# A nanobody against a Cyclobacteriaceae HPt domain

This site on an HPt domain-containing protein from Cyclobacteriaceae mixes nonpolar helical surface with lysines and acidic residues. A binder must cover the greasy parts without burying charges that lack partners. All structures and binding effects described here are computed predictions, not measurements.

Target sequence: MYKQIKPDMIFHYFDQDIELINEILELVMDLNIQDLKQLMPLYDLGEIAAIKQKFHKSKPVFGFLGASGVNQHIEKIEEDIQNKFPIHHNELLVLLDELETDLQDFLKKTMDKKDLS

Starting nanobody: EVQLVESGGGVVQPGGSLRLSCAASGFTPHLQFMYWYRQAAGIERELIASIFPGDITEYVDSVKGRFTISRDNSENTMYLQMNSLRAEDTGLYYCAASTIRRFLLSDNPEYWGQGTLVTVSS

Backbone model:
């Protein structure tokens, strides 16, 4: 059971292309999720535009994964990053951990399917 | 090969409107991320509007509320509706596009048009 992703949406968007799915999901974990876990230093420096850019890169991809809950939380922060980030940042980290766990579990299953086929 | 061709540029008075089009040719089922950039004389190109799969749109603050990016569902054509034009909107307008892989790996789109000139003057 997944907390954040919707496997049917992932398979549908990528037309069941397991190799592409695996490549993209590894990139999402290595790039987007890590970037969003490291936003506090940007906030401390007042780099609000940089935070906005990290959200911009992440939201479309999280959409393809069916991670609407993570995106809704990001959108709360985007309303007013200066004032909303300190309020919502810790919960975002929890959602990102859940998303990463889901992706790791999903990748294990798709890698097992690739090996069998 | 993928080609992007812009049209609809021209001369318009301040407060006027223009609609730009970007026609994509060459078959690419993965071409999902599309953009409008603009470049005023002597400065770097700037991203002004994006349209993503699901018709999710984003704008820079300077055009928000005045410009609308859209895409025809059945055609490989993207549009930029520009209203309430100002002198500072003058420049070359480029359409650009990326696959999801390029979107994740780079801030620079992989496909670009040649640009269409918009001049806002009295």
């Amino acid at each position: 059971m997944y907390k954040q992703i919707k496997p049917d949406m992932i398979f549908h968007y990528f037309d069941q292309d397991i190799e592409l799915i695996n490549e993209i999901l590894e990139l999402v974990m290595d790039l987007n999720i890590q970037d969003l876990k490291q936003l506090m230093p940007l906030y401390d420096l007042g780099e609000i535009a940089a935070i906005k850019q990290k959200f911009h890169k992440s939201k479309p991809v999280f959409g393809f994964l069916g991670a609407s809950g993570v995106n809704q939380h990001i959108e709360k922060i985007e309303e007013d990053i200066q004032n909303k980030f300190p309020i919502h940042h810790n919960e975002l980290l929890v959602l990102l951990d859940e998303l990463e766990t889901d992706l790791q579990d999903f990748l294990k299953k798709t890698m097992d399917k690739k090996d069998l086929s | 090969e993928v080609q992007l061709v812009e049209s609809g540029g021209g001369v318009v008075q301040p407060g006027g409107s223009l609609r730009l089009s970007c026609a994509a040719s060459g078959f690419t089922p993965h071409l999902q991320f599309m953009y409008w950039y603009r470049q005023a004389a002597g400065i770097e190109r700037e991203l002004i509007a994006s349209i993503f799969p699901g018709d999710i749109t984003e704008y820079v603050d300077s055009v928000k509320g005045r410009f609308t990016i859209s895409r025809d569902n059945s055609e490989n054509t993207m549009y930029l509706q520009m209203n309430s034009l100002r002198a500072e909107d003058t420049g070359l307008y480029y359409c650009a596009a990326s696959t999801i892989r390029r979107f994740l790996l780079s801030d620079n789109p992989e496909y670009w048009g040649q640009g269409t000139l918009v001049t806002v003057s009295s």

Numbering is sequential along each chain and follows no antibody scheme. Residues belong to the binder unless assigned to the target. Each design modifies the baseline, meaning the best design so far.

## CDR2, CDR3 and the helix around target Lys57

Design 1 combines p.Phe52Met, p.Gly54Glu, p.Glu58Asp and p.Phe103Tyr. Phe52 rests on target Pro60, Gly54 has no steady partner, Glu58 hydrogen-bonds to target His56 near target Glu78, and Phe103 covers target Lys57, Pro60 and Val61. It ranks better and becomes the baseline. Tyr103 adds a hydrogen bond to the backbone of target Lys57, while Asp58 keeps its bond without approaching the like charge. Either change could help.

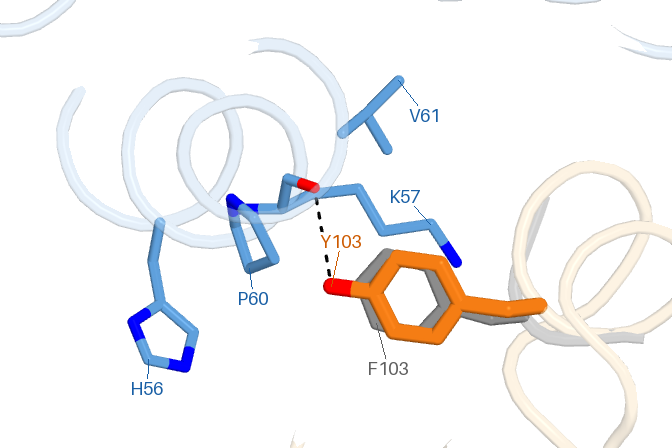
p.Phe103Tyr near target Lys57, Pro60 and Val61, with the old side chain gray, the new one orange and target residues blue. Dashes in these pictures mark polar contacts in a single prediction; the description keeps to bonds found in a majority of the models.

Design 2 carries p.Gln32Asp, p.Leu104Tyr and p.Asp107Trp. Gln32 grazes target Tyr13, Leu104 sits against target Ile24, Leu27, Val28 and Val61, and Asp107 forms a salt bridge with target Lys57. It is far inferior by the score. No reliable pose emerges; crowding and the loss of a charge pair are plausible causes.

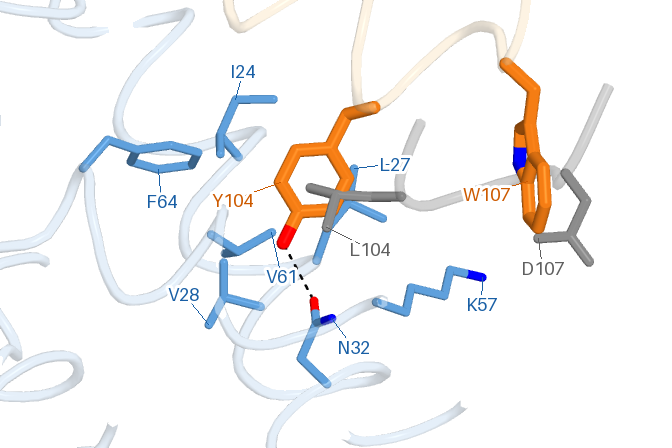
p.Leu104Tyr and p.Asp107Trp with target Ile24, Leu27, Lys57 and Val61.

Design 3 introduces p.Pro53Glu, p.Ile100Tyr, p.Tyr103Glu and p.Leu104Val. Pro53 touches target Tyr13, Ile100 meets target Phe14, Ile24 and Phe64, and Tyr103 and Leu104 share target Val61. The variant ranks far worse and cannot be placed confidently. Acidic groups may be costly to bury here.

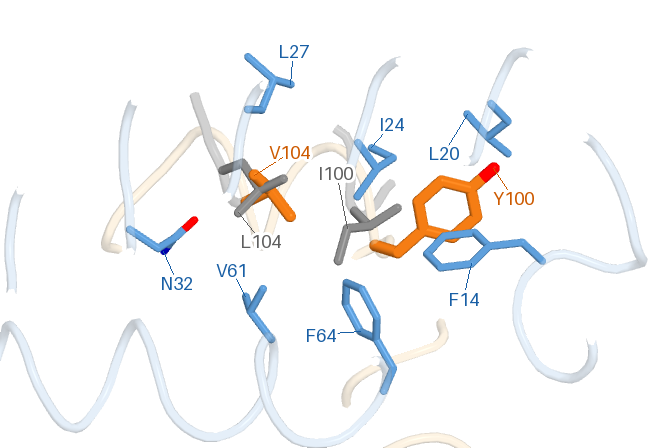
p.Leu104Val and p.Ile100Tyr among target Phe14, Ile24, Val61 and Phe64.

Design 4 makes p.Met52Tyr, p.Pro53Val, p.Ile56Tyr and p.Ser98Ile. Met52 lies on target Pro60 and Pro53 on target Tyr13, while Ile56 and Ser98 lack stable contacts. Superior by the score, it becomes the baseline. Tyr52 stays on target Pro60, and Val53 additionally reaches target Gly63 and Phe64. Tyr56 hydrogen-bonds to target Lys59 and covers target Pro60, whereas Ile98 remains unengaged. In CDR1, Leu31 and Phe33 also gain packing, so broader coverage probably explains the improvement.

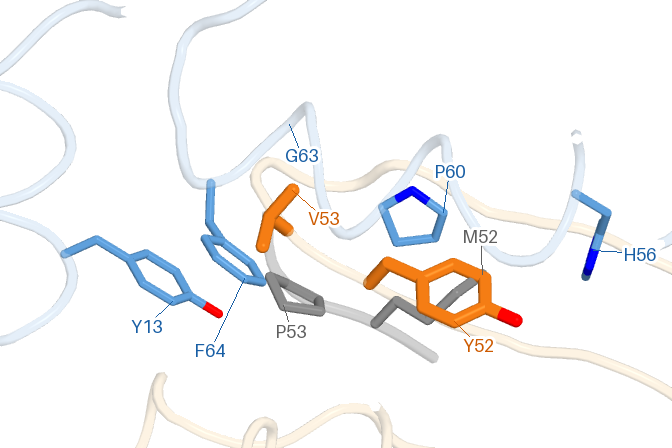
p.Pro53Val and p.Met52Tyr beside target Tyr13, Pro60, Gly63 and Phe64.

## The aromatic patch and its neighbours

Design 5 contains p.Tyr52His, p.Val53Ile, p.Ile100Met and p.Arg101Tyr. Tyr52 covers target Pro60, Val53 and Ile100 share target Tyr13 and Phe64, and Arg101 forms a salt bridge with target Glu23. It ranks worse. Tyr101 moves to target Leu27 and Ile53 loses target Gly63, which may outweigh the new contacts of Met100 with target Ile24 and Val61.

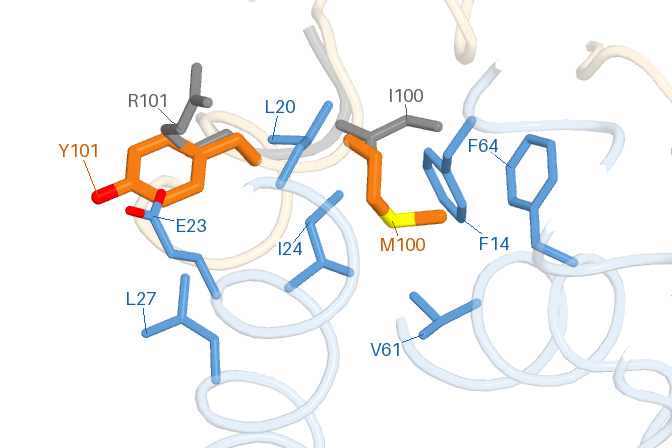
p.Ile100Met and p.Arg101Tyr near target Phe14, Glu23, Ile24 and Leu27.

Design 6 applies p.Leu31Trp, p.Tyr52Leu, p.Asp58Ser and p.Tyr103Gln. The binder's Leu31 touches target Tyr13 and Phe14, and the others engage target Pro60, His56 and Lys57, respectively. By the score it is far inferior. The pose is uncertain, so the loss of two interface rings is only a possible explanation.

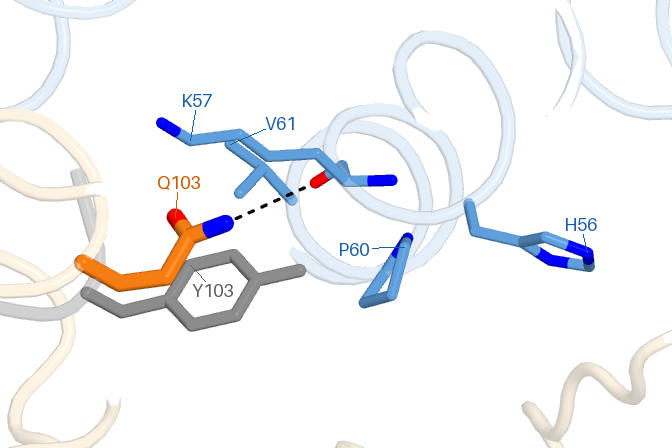
p.Tyr103Gln beside target His56, Lys57, Pro60 and Val61.

Design 7 brings together p.Tyr52Arg, p.Ile100Ala, p.Tyr103Phe and p.Asp107Thr. Tyr52 rests on target Pro60, Ile100 lies among target Tyr13, Phe14 and Phe64, and Tyr103 and Asp107 hold target Lys57. It ranks far worse, without a dependable pose. Alanine may leave a cavity while the lysine loses polar partners.

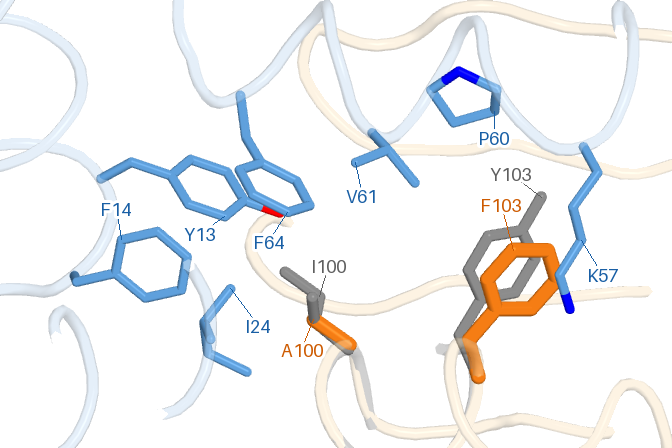
p.Tyr103Phe and p.Ile100Ala, laid onto the baseline pose, with target Phe14, Lys57 and Phe64.

Design 8 has p.Tyr56Gly, p.Ile100Thr, p.Tyr103Arg and p.Leu104Ile. The original residues have contacts that include target Lys59, Phe14, Lys57 and Leu27, respectively. The result is far inferior by the score and has no trustworthy placement. Less nonpolar surface and a positive charge beside target Lys57 could both contribute.

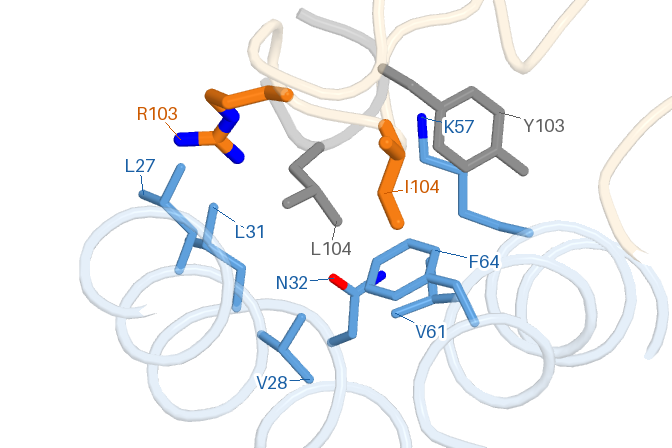
p.Leu104Ile and p.Tyr103Arg, overlaid on the baseline pose, with target Leu27, Val28, Lys57 and Val61.

Design 9 combines p.Leu31Val, p.Phe33Asn, p.Tyr52Phe and p.Arg101His. Leu31 meets target Tyr13 and Phe14, Phe33 meets target Pro60 and Phe64, Tyr52 shares that proline, and Arg101 pairs with target Glu23. It ranks far worse. Phe52 keeps its contact, but Val31 and Asn33 disengage and His101 retains only target Ile24. Lost CDR1 packing is a likely contributor.

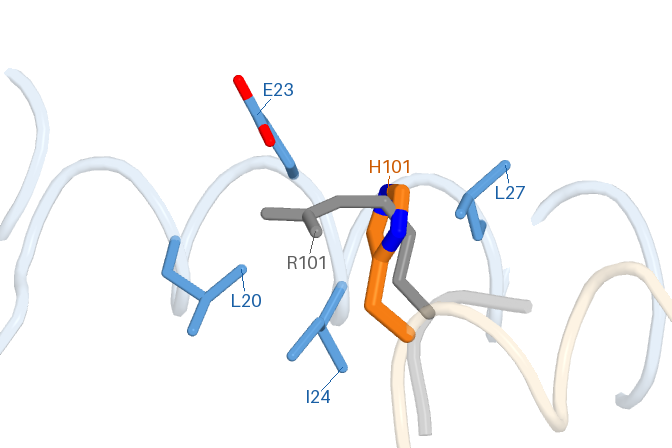
p.Arg101His near target Leu20, Glu23, Ile24 and Leu27.

Design 10 introduces p.His30Ile, p.Tyr103Glu, p.Leu105Val and p.Asp107Gln. His30 hydrogen-bonds with target Tyr13, Leu105 brushes the target's Leu27 and Leu31, and Tyr103 and Asp107 engage target Lys57. This combination is far inferior by the score. Its geometry is unresolved, though removing both the ring and the aspartate around that lysine may be responsible.

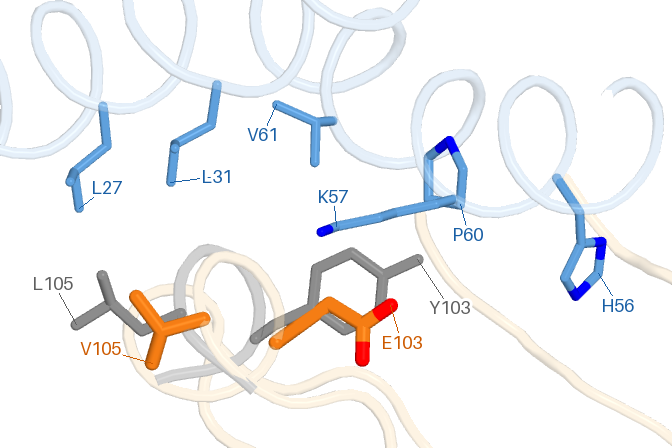
p.Tyr103Glu and p.Leu105Val with the target's Leu27, Leu31, Lys57 and Val61.

## The helix around target Glu23 and the interface rim

Design 11 carries p.Tyr56Val, p.Arg101Gly, p.Leu105Ile and p.Ser106Glu. Tyr56 contacts target Lys59 and Pro60, Arg101 contacts target Glu23 and Ile24, Leu105 skims target Leu27, and the Ser106 backbone bonds to target Lys57. It ranks worse. Ile105 and Glu106 preserve their predecessors' contacts, so the loss more likely comes from Val56 disengaging and Gly101 only grazing the helix.

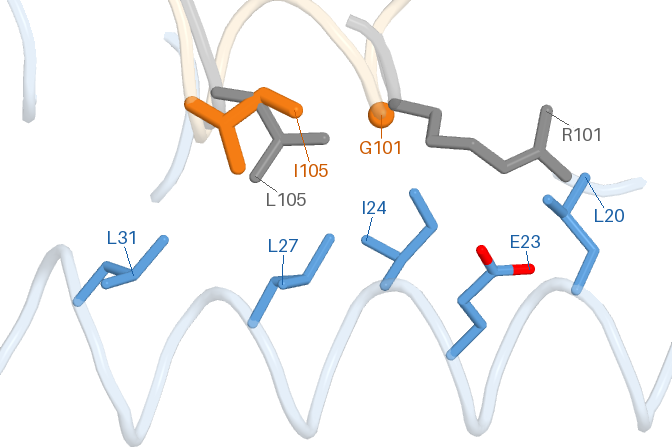
p.Arg101Gly and p.Leu105Ile beside the target's Glu23, Ile24, Leu27 and Leu31.

Design 12 makes p.Val53Trp, p.Ile100Trp, p.Arg101Leu and p.Ser106Met. Val53 and Ile100 cover the target's aromatic patch, Arg101 pairs with target Glu23, and Ser106 bonds to target Lys57. It is inferior by the score. Met106 keeps the backbone bond and Leu101 lies along target Leu20, Glu23 and Ile24. Trp53 retains only target Tyr13 and CDR1 contacts shift, suggesting that the tryptophans disturb the fit.

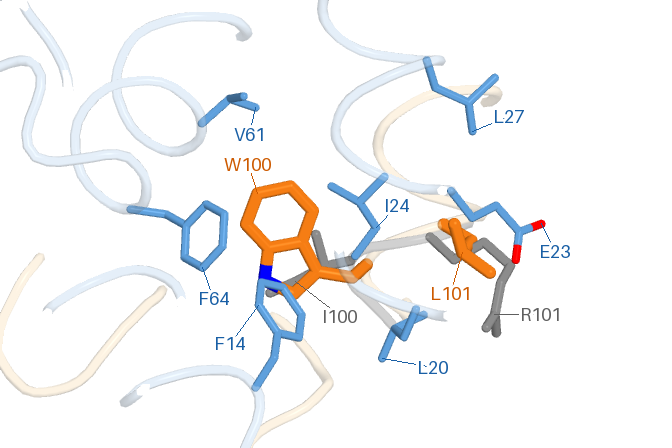
p.Ile100Trp and p.Arg101Leu among target Phe14, Leu20, Glu23, Ile24 and Phe64.

Design 13 applies p.Thr28Arg, p.Tyr52Glu and p.Tyr56Gly. Thr28 lightly touches target Asp15, both tyrosines cover target Pro60, and Tyr56 also bonds to target Lys59. The variant ranks worse. Arg28 gains a salt bridge with target Asp17 and Glu52 still meets the proline, but Gly56 loses contact. The charge pair apparently cannot offset the missing rings.

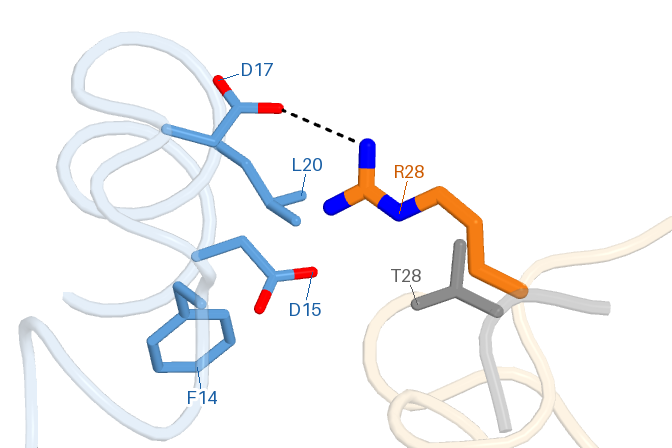
p.Thr28Arg near target Phe14, Asp15, Asp17 and Leu20.

Design 14 contains p.Pro29Phe, p.Glu54Gly and p.Arg101Leu. Pro29 and Glu54 have no steady partners, while Arg101 lies on target Ile24 and pairs with target Glu23. It ranks better and becomes the baseline. Leu101 rests against target Leu20, Glu23 and Ile24, Phe29 stays unengaged, and the restored Gly54 grazes target Tyr13. Nonpolar packing may more than replace the salt bridge. However, Leu101 also appears in the inferior design 12, and its own effect is not isolated.

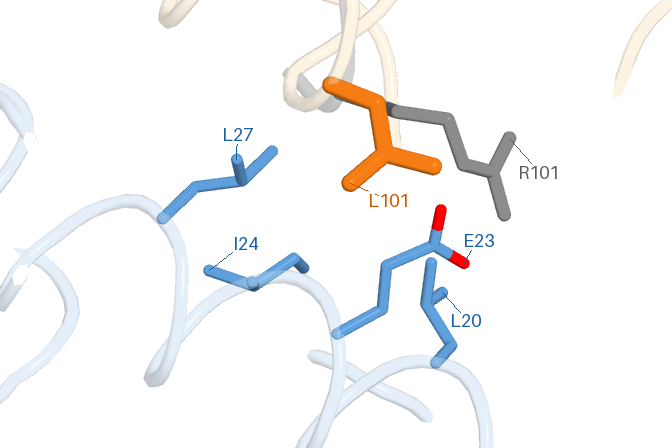
p.Arg101Leu beside target Leu20, Glu23, Ile24 and Leu27.

Design 15 combines p.Leu101Asn, p.Leu104Val, p.Ser106Asn and p.Asp107Glu. Both leucines touch target Ile24, while Ser106 and Asp107 hold target Lys57. By the score it is far inferior. Asn101 hydrogen-bonds to target Glu23 and the Val104 backbone to target Lys57, but neither covers target Ile24. The bond from position 106 and the salt bridge from 107 disappear, suggesting that CDR3 has shifted.

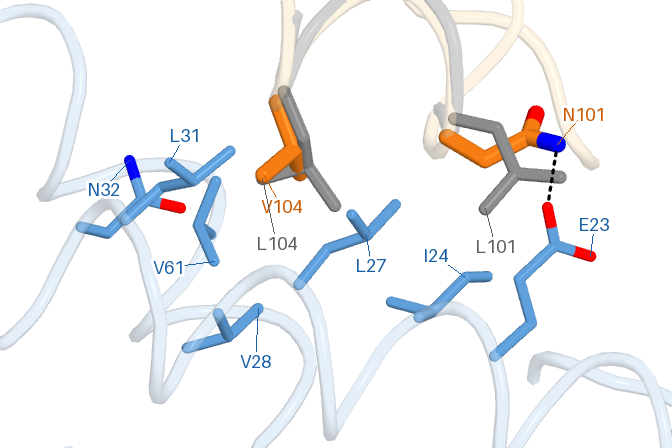
p.Leu104Val and p.Leu101Asn with target Glu23, Ile24, Leu27 and Val28.

Design 16 introduces p.His30Gly, p.Tyr52Phe and p.Tyr103Phe. His30 hydrogen-bonds to target Asp15, Tyr52 covers target Pro60, and Tyr103 bonds to the backbone of target Lys57. It ranks worse. Both phenylalanines preserve the ring packing, but those two hydrogen bonds vanish and Phe33 leaves target Pro60. The missing polar contacts plausibly account for the decline.

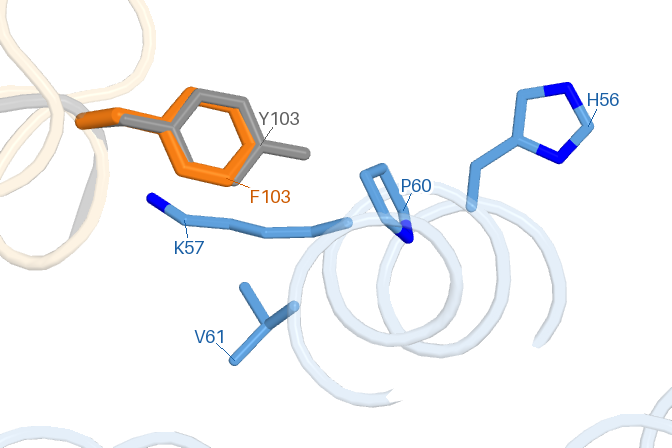
p.Tyr103Phe near target His56, Lys57, Pro60 and Val61.

## The whole interface

Design 14 is the best overall, ranking far better than the start and having a confidently predicted interface. It carries p.Pro29Phe, p.Phe52Tyr, p.Pro53Val, p.Ile56Tyr, p.Glu58Asp, p.Ser98Ile, p.Arg101Leu and p.Phe103Tyr.

Final nanobody: EVQLVESGGGVVQPGGSLRLSCAASGFTFHLQFMYWYRQAAGIERELIASIYVGDYTDYVDSVKGRFTISRDNSENTMYLQMNSLRAEDTGLYYCAAITILRYLLSDNPEYWGQGTLVTVSS

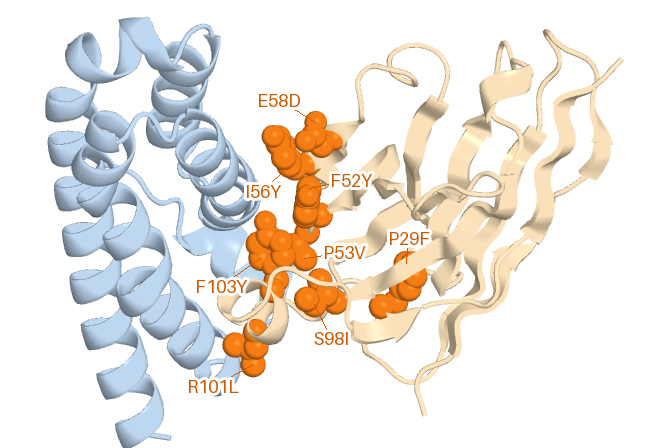
The final complex, with the target pale blue, the binder pale orange and side chains that differ from the start as orange spheres.

Because the mutations come in groups, preferences at single positions are inferences. The predictions favor medium-sized aliphatic residues in CDR3: Ile100 against target Phe14 and Phe64, Leu101 along target Leu20 and Ile24, and Leu104 between target Ile24, Leu27, Val28 and Val61. Around target Lys57, they favor Tyr103 with its hydroxyl, a backbone hydrogen bond from position 106 and the short acidic side chain of Asp107.

In the other loops, they favor rings at 33, 52 and 56 around target Pro60, a compact Val53 against target Tyr13 and Phe64, Leu31 on target Phe14, and His30 within reach of target Asp15. They disfavor combinations that put bulky rings at 53, 100 or 104, shorten Ile100 or Leu104, charge position 103, replace Asp107 or strip the aromatic cover from target Pro60.